# Side-chain changes in a nanobody against a DUF4286 protein

The target is a DUF4286 domain-containing protein from Flavobacteriia.

Target sequence: MIIYNVTINIDEKIETEWLHWMRKTHIPEVMNTGKFISCRFSKLTSHKEDGSQNYSAQYVCHSKEDLQDYQDNFAPMLQQKSLEKFADKMLAFRTELDIIEDFYSVLS

Starting nanobody, numbered sequentially along its chain: EVQLLESGGGEVQPGGSLRLSCAASGFTVSSPAMSWYRQAPGKQREWVSIIVGEGITDYAESVKGRFTISRDNAKNTLYLQMSSLRAEDTAVYYCARLAYDYTGSGYVVRLYWGQGTLVTVKP

Here is the predicted structure of the unmutated complex.
């Protein structure tokens, strides 16, 4: 399985508006493409920068083929909408991860 | 150097039509995604339309049914056919290329802009 990881630096002055849009509009639109099983949306708290905040949206998909289909046919339209709304106040850095193995705690 | 050059702007009456062109050099309009934006006086630049992949298109709600984006790969040219024009369509129209800027183990998405062409819909 693949993780499509988006790390977002956002201007703190628009953080509230951007969080609302992410939770209510953007992440649902990405999930509605049918290419992703789940999304974990998190705030990065271990490093603080004045004037900005950092977040991660981690989308899980079944295969590289599904991710490629998303990138070819859906991602540009969704990226366009993001850039239209938040251009100079948001920077999104994308990485793609192949899940090697999941580990779980053992019950006693 | 990658360049985008818009043309076809001008004055039209309400209800009229125009076709905008965007000539591309240094890359092909079939790759990766191409778009149109517009900026009215005193307003922020807004997205109008995009063409991606095998010709998949989308439009801003305010222009759906009135504008059509297309490309001609032989001429390396992107088009915007505008019809049923209204006063609120008055703006400078920009062609844009959506591109991936790879760095390290990841990438960001950027827009490259043309110079713009003015469309004026007369009152």
């Amino acid at each position: 399985m693949i993780i499509y990881n988006v790390t977002i630096n956002i201007d703190e002055k628009i953080e509230t508006e951007w969080l609302h849009w992410m939770r209510k509009t953007h992440i649902p639109e990405v999930m509605n493409t049918g290419k992703f099983i789940s999304c974990r949306f998190s705030k990065l708290t271990s490093h603080k920068e004045d004037g900005s905040q950092n977040y991660s949206a981690q989308y899980v998909c079944h295969s590289k083929e599904d991710l490629q289909d998303y990138q070819d046919n859906f991602a540009p339209m969704l990226q366009q909408k993001s850039l239209e709304k938040f251009a100079d106040k948001m920077l999104a850095f994308r990485t793609e991860l192949d899940i090697i193995e999941d580990f779980y705690s053992v019950l006693s | 150097e990658v360049q985008l050059l818009e043309s076809g702007g001008g004055e039209v009456q309400p209800g009229g039509s125009l076709r905008l062109s965007c000539a591309a050099s240094g890359f092909t309009v079939s790759s990766p995604a191409m778009s149109w934006y517009r900026q009215a006086p005193g307003k922020q630049r807004e997205w109008v339309s995009i063409i991606v992949g095998e010709g998949i298109t989308d439009y801003a709600e305010s222009v759906k049914g009135r504008f059509t984006i297309s490309r001609d790969n032989a001429k390396n040219t992107l088009y915007l056919q505008m019809s049923s024009l209204r006063a609120e369509d008055t703006a400078v129209y920009y062609c844009a290329r959506l591109a991936y800027d790879y760095t390290g183990s990841g990438y960001v998405v950027r827009l490259y802009w043309g110079q713009g062409t003015l469309v004026t819909v007369k009152p």

Every structure and binding effect described here is computed rather than measured.

## Y100F

With Y100F in CDR3, the nanobody is predicted to bind about as tightly as the starting design, which remains the incumbent, or best so far. The binder's Tyr100 hydrogen-bonds to target Gln71. Phenylalanine keeps the ring, lacks the hydroxyl and only grazes target Gln71 and Gln79. That hydrogen bond appears to be worth little, perhaps because water can replace it.

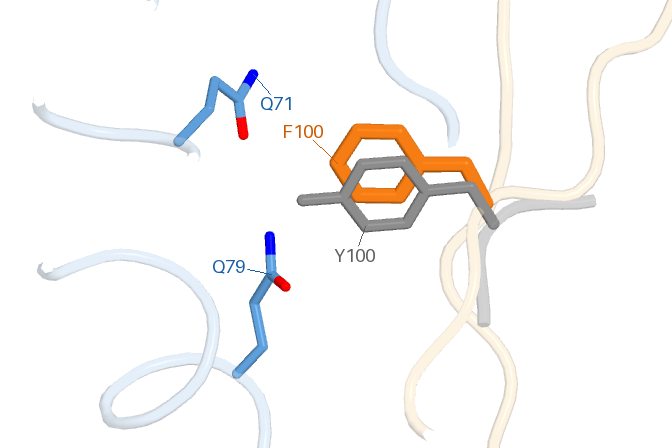
Y100F beside target Gln71 and Gln79, with the old side chain gray, the new one orange and target residues blue. Dashes in these pictures mark polar contacts in a single prediction; some don't hold up in repeat predictions, and the text doesn't count them.

## L98N and Y107I

Together, the CDR3 changes L98N and Y107I give a variant predicted to bind much more weakly. In the incumbent, Leu98 rests against target Gln80. Binder Tyr107 hydrogen-bonds to target Gln71 and Glu96, lies along target Arg94 and pairs with its backbone. The variant cannot be placed reliably on the target, so its contacts are unknown, and neither change can be singled out.

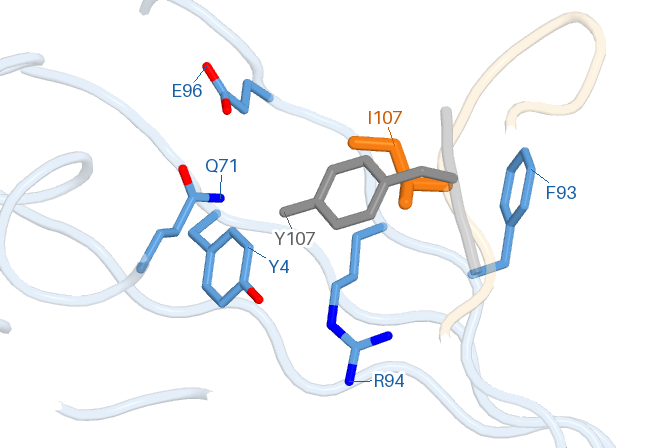
Y107I with target Tyr4, Gln71, Phe93, Arg94 and Glu96.

## L111V

L111V leaves predicted binding essentially unchanged, and the incumbent stays. Leu111 in CDR3 sits against Leu83 on a target helix, which the shorter valine scarcely reaches. Binder Val108 also loses contact with target Leu91. This patch seems to tolerate somewhat looser hydrophobic packing.

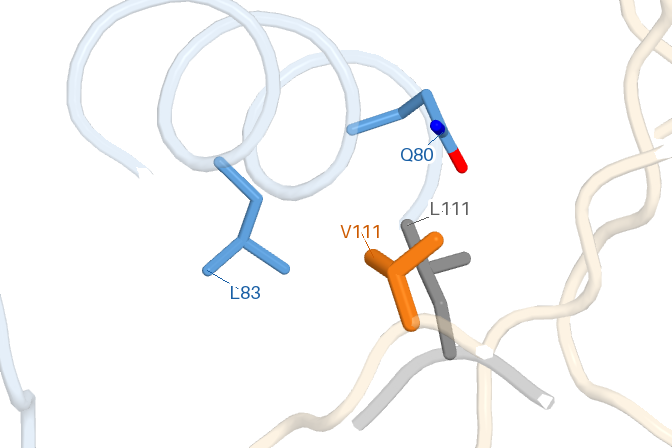
L111V near target Gln80 and Leu83.

## I50N

The I50N variant is predicted to bind about as well as the incumbent and is not kept. Ile50 in CDR2 covers target Pro76, Met77 and Gln80, whereas polar asparagine just brushes the last two. Binder Tyr37 stops packing against Gln80, while binder Pro32 settles against Pro76, which may offset the losses.

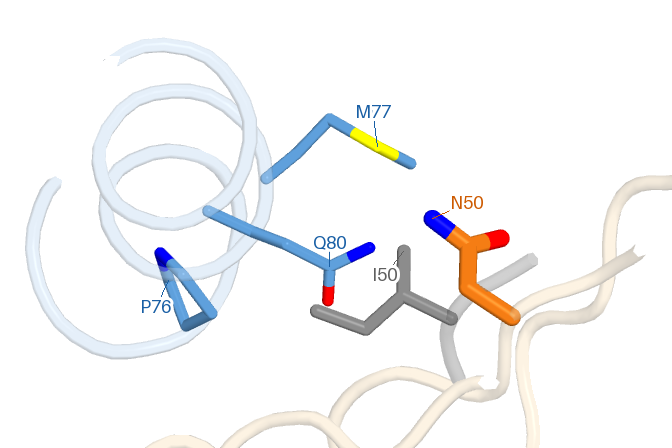
I50N facing target Pro76, Met77 and Gln80.

## I50V and Y107P

Carrying I50V and Y107P, the nanobody is predicted to bind far more weakly. No dependable bound arrangement emerges. Valine merely shortens binder residue 50, but proline at 107 removes the aromatic ring, hydroxyl and backbone NH from a residue that pairs with the target strand at Arg94. Since position 50 tolerates asparagine, proline is the likelier cause, though it is not tested alone.

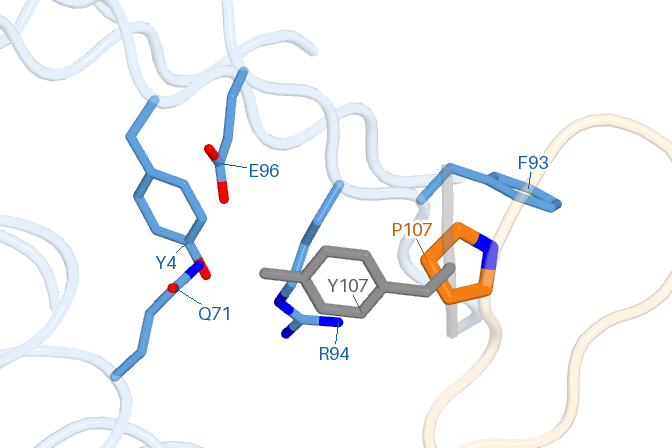
Y107P among target Tyr4, Gln71, Phe93, Arg94 and Glu96.

## E54T

E54T, in CDR2, is predicted to bind more tightly and becomes the incumbent. Binder Glu54 has no lasting contact with the target, but threonine nestles against target Asp72 and hydrogen-bonds to Asn73. Its short side chain offers both a methyl group for packing and a hydroxyl for polar partners. Removing a negative charge near Asp72 probably helps too.

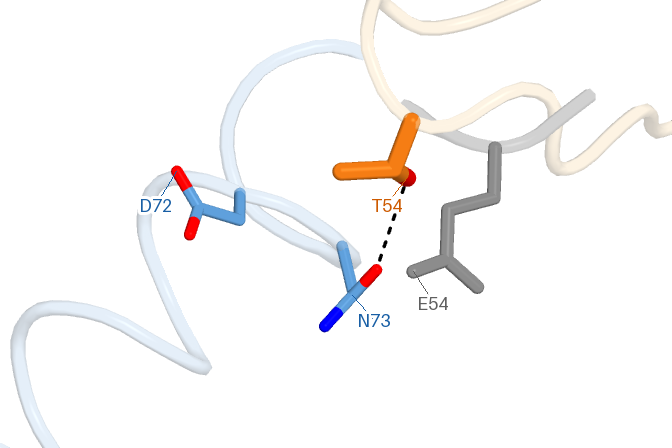
E54T beside target Asp72 and Asn73.

## L98K and V108K

Adding L98K and V108K produces a variant predicted to bind much more weakly, so both are dropped. The incumbent's Leu98 now touches target Pro76, Gln79 and Gln80, and its Val108 meets the target strand residues Leu91 and Phe93. The variant's position on the target is uncertain. Burying a charge at either site would plausibly be costly, since lysine must shed water and none of these partners is acidic.

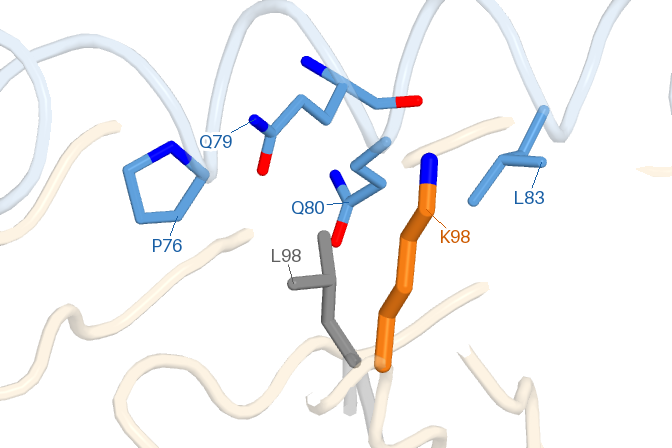
L98K, with the variant superimposed on the earlier design's pose, near target Pro76, Gln79, Gln80 and Leu83.

## G106D and R110A

The variant with G106D and R110A is predicted to bind far more weakly than the incumbent. Both CDR3 residues are peripheral: Gly106 skims target Phe93, Arg94 and Thr95, and Arg110 skims target Leu83. These light contacts do not explain so large a loss, and the variant has no reliable placement. One possibility is that the loop needs the backbone freedom of glycine.

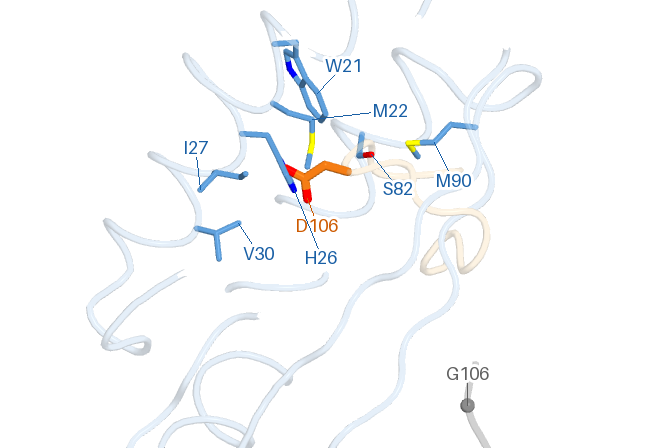
G106D, with the variant overlaid on the earlier design's pose, shown with target Trp21, Met22, His26, Ile27, Val30, Ser82 and Met90.

## Y107F and L111P

When Y107F accompanies L111P, the nanobody is predicted to bind much more weakly. Binder Phe107 retains the packing and backbone pairing with target Arg94 but cannot hydrogen-bond to target Gln71 or Glu96. Binder Pro111 still meets target Leu83, while binder Thr54 no longer packs against target Asp72. The missing hydroxyl, a loop strained by proline, or both could be responsible. Neither change is kept.

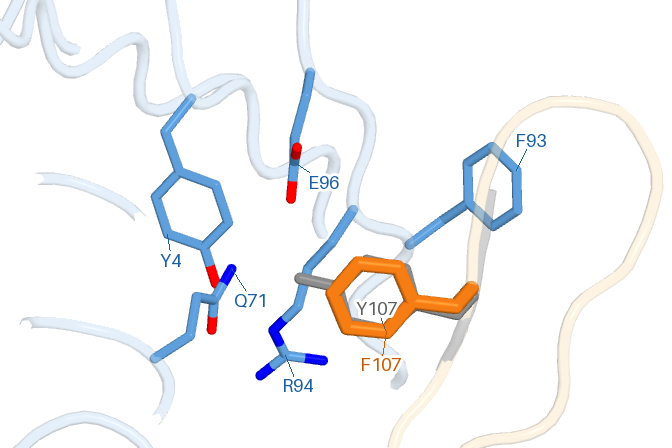
Y107F with target Tyr4, Gln71, Phe93, Arg94 and Glu96.

## D58Q and Y100R

D58Q with Y100R is predicted to bind more tightly, and both changes join E54T in the incumbent. In CDR2, Gln58 touches target Met77 more lightly than aspartate does. Binder Arg100 preserves the hydrogen bond to target Gln71, and also reaches its backbone and packs against it. Elsewhere, the binder's framework residue Tyr37 gains a hydrogen bond to target Glu84.

Arginine's reach and hydrogen-bond donors may suit Gln71, and both changes shift the binder's charge in the positive direction, which could suit a site bearing acidic residues. The credit belongs to the pair.

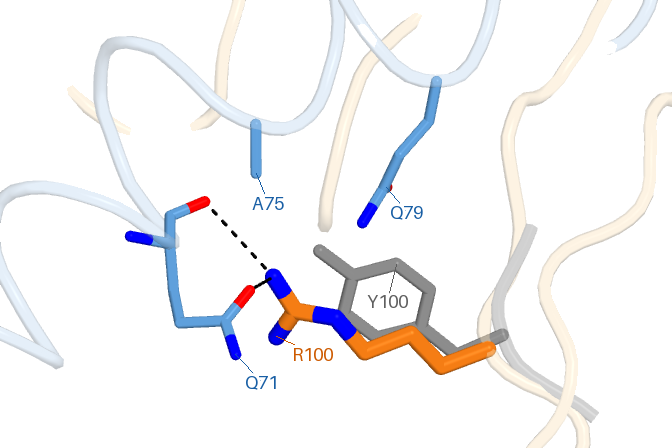
Y100R near target Gln71, Ala75 and Gln79.

## T54P

T54P is predicted to bind more weakly, so threonine stays. Proline gives up the packing against target Asp72 and the hydrogen bond to target Asn73. Because proline is also uncharged, this suggests that binder Thr54 contributes more than the absence of glutamate's charge, although proline may also distort the loop.

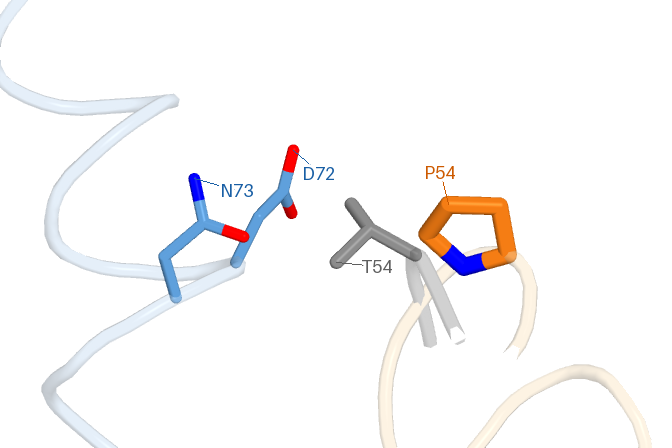
T54P alongside target Asp72 and Asn73.

## G53R

With G53R, the nanobody is predicted to bind more tightly, making this variant the incumbent. Gly53 in CDR2 makes no persistent target contact, whereas arginine forms a salt bridge with target Asp72. Binder Arg100 loses its bond to the backbone of target Gln71, but the new charge pair apparently outweighs that. A position that touches nothing can be useful when a longer side chain brings a partner within reach.

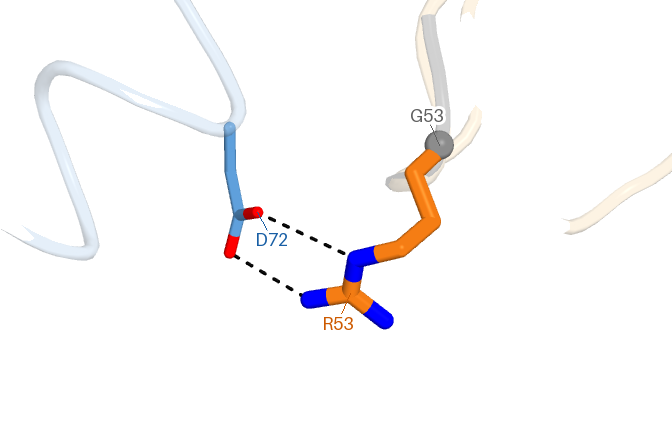
G53R next to target Asp72.

## R53N

The R53N variant is predicted to bind more weakly, and arginine is retained. Asparagine is shorter and neutral, and it loses the salt bridge to target Asp72 without finding another stable contact. Binder Arg100 recovers its bond to the backbone of target Gln71. The same trade, run in reverse, again points to the salt bridge as the more valuable interaction.

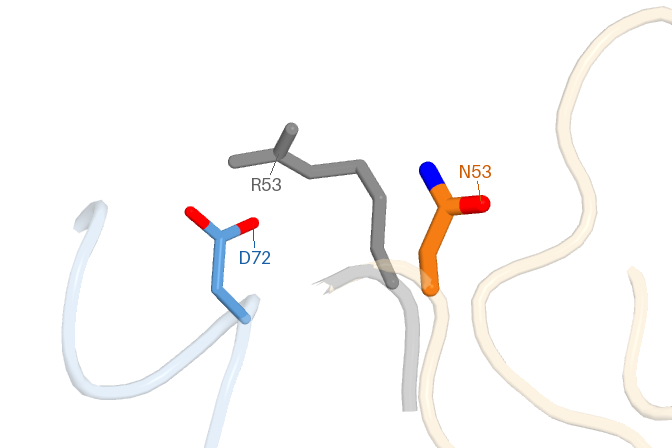
R53N next to target Asp72.

## Y107N

Y107N yields a nanobody predicted to bind more weakly than the incumbent. Binder Asn107 keeps the backbone pairing with target Arg94, but loses the packing against it and the hydrogen bonds to target Gln71 and Glu96. This single change isolates the tyrosine side chain, whose value probably lies in a broad ring that holds a hydroxyl far from the backbone.

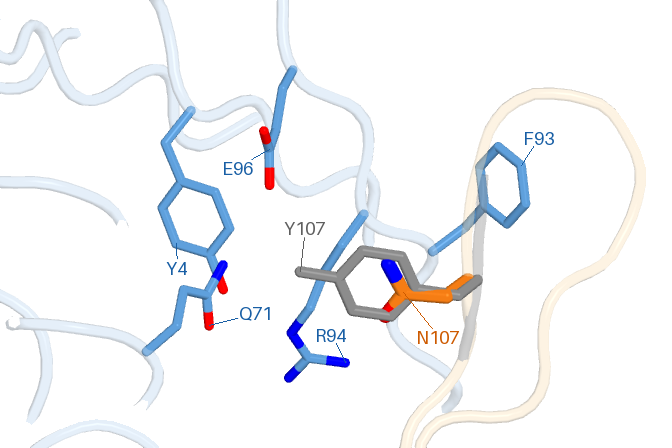
Y107N among target Tyr4, Gln71, Phe93, Arg94 and Glu96.

## I50F

I50F is predicted to bind more weakly and is set aside. The incumbent's Ile50 contacts target Pro76 and Met77, and phenylalanine extends to Gln80 as well. However, binder Leu98 and Leu111 both lose their packing against that glutamine. The bulky ring may crowd its neighbours, which would fit the earlier tolerance of asparagine here.

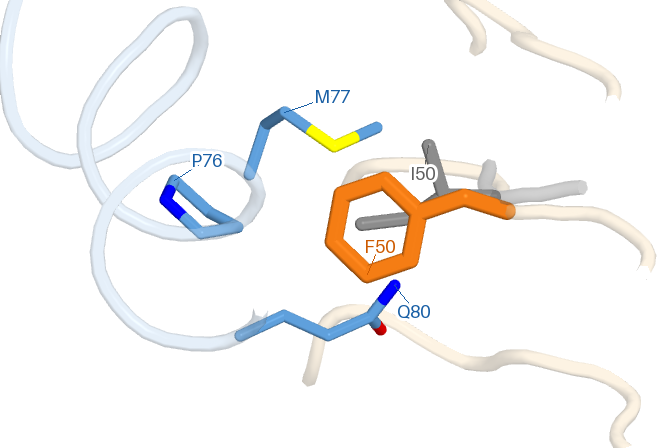
I50F facing target Pro76, Met77 and Gln80.

## R53G and R110K

Combining R53G with R110K gives a variant predicted to bind more weakly, so both arginines stay. Binder Gly53 forfeits the salt bridge to target Asp72, and binder Lys110 loses arginine's faint contact with target Leu83 and Leu91. The single changes at position 53 suggest that the lost bridge is explanation enough, leaving the effect of R110K unresolved.

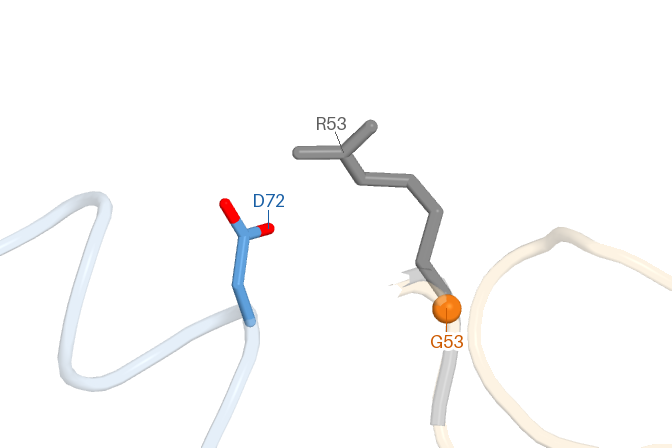
R53G beside target Asp72.

## I56S

Predicted binding holds steady with I56S, and the incumbent is unchanged. Ile56 in CDR2 leans on target Asn73, which the small serine hardly reaches. Hydrophobic packing against this polar side chain seems to add little.

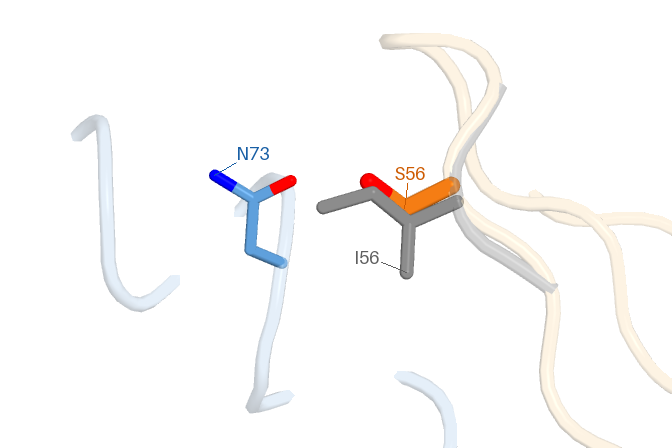
I56S near target Asn73.

## V109T

V109T is predicted to bind about as tightly as the incumbent and is not carried forward. Val109 in CDR3 lies against target Gln79 and Arg94. Threonine, similar in shape, stays against Gln79 and hydrogen-bonds to it, but loses the Arg94 packing. The new bond may simply repay that loss and the cost of stripping water from the hydroxyl.

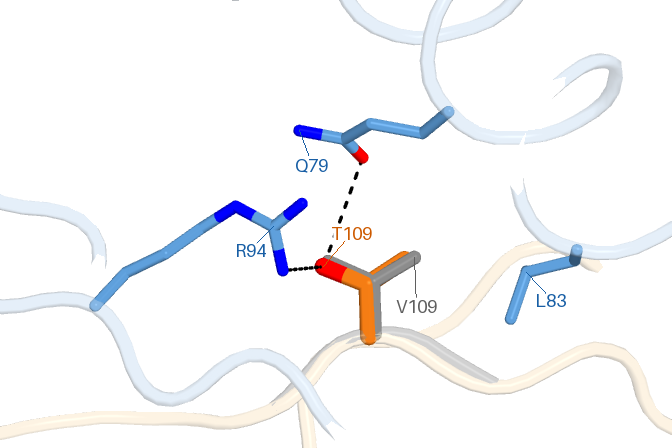
V109T with target Gln79, Leu83 and Arg94.

## Q58Y and R100E

With Q58Y and R100E, the nanobody is predicted to bind more weakly, and neither change is kept. Binder Tyr58 maintains contact with target Met77 and adds a hydrogen bond to the backbone of target Asn73. Binder Glu100 loses the bond to target Gln71 and finds no steady partner. That loss, perhaps with repulsion from the target's acidic residues, is the more plausible cause, but the two changes are not separated.

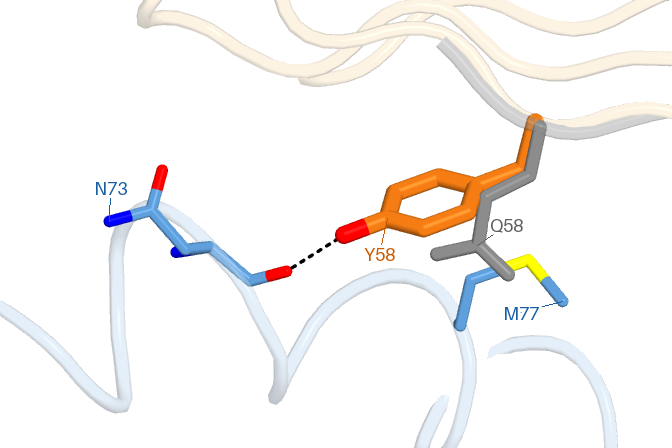
Q58Y beside target Asn73 and Met77.

## The resulting design

The best design overall carries G53R, E54T, D58Q and Y100R. It is predicted to bind much more tightly than the starting nanobody, and its interface is modelled with confidence.

Final sequence: EVQLLESGGGEVQPGGSLRLSCAASGFTVSSPAMSWYRQAPGKQREWVSIIVRTGITQYAESVKGRFTISRDNAKNTLYLQMSSLRAEDTAVYYCARLARDYTGSGYVVRLYWGQGTLVTVKP

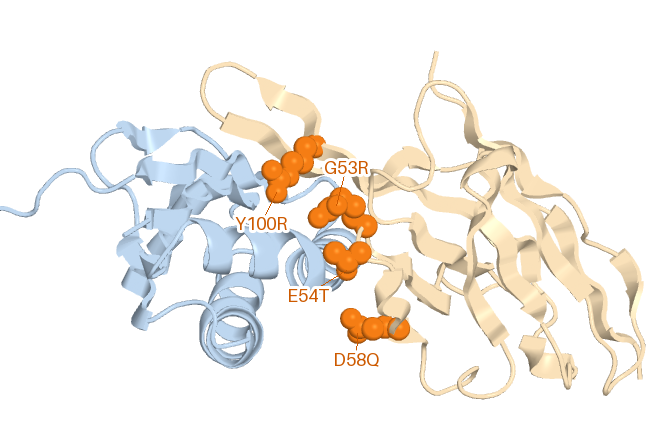
The whole final complex, with the target pale blue, the binder pale orange and side chains that differ from the start as orange spheres.

## What this target wants from a binder

Along the target's strand, the predictions favor tyrosine at binder position 107, where it pairs with and lies against target Arg94 while hydrogen-bonding to Gln71 and Glu96. Beside it, binder Val108 supplies a nonpolar surface for target Leu91 and Phe93.

At target Gln71, Asp72 and Asn73, they favor positive charge and hydrogen-bonding groups. Single changes support a long, basic Arg53 and a small, polar Thr54 in the binder. Its Arg100 and Gln58 are supported only as a pair.

Over the helical surface from target Pro76 to Glu84, the favored design keeps aliphatic side chains at binder positions 50, 98 and 111, with hydrogen bonds from the binder's untested Ser35 and Tyr37. Smaller residues at 50, 56 and 111, or threonine at 109, make little predicted difference in the variants tried.

The predictions argue against a bulky ring at binder position 50, proline at 54, and giving up Arg53 or Tyr107. With less certainty, because these changes come in pairs, they also disfavor polar or charged residues at 98 and 108, proline at 107 or 111, acidic residues at 100 or 106, and alanine at 110.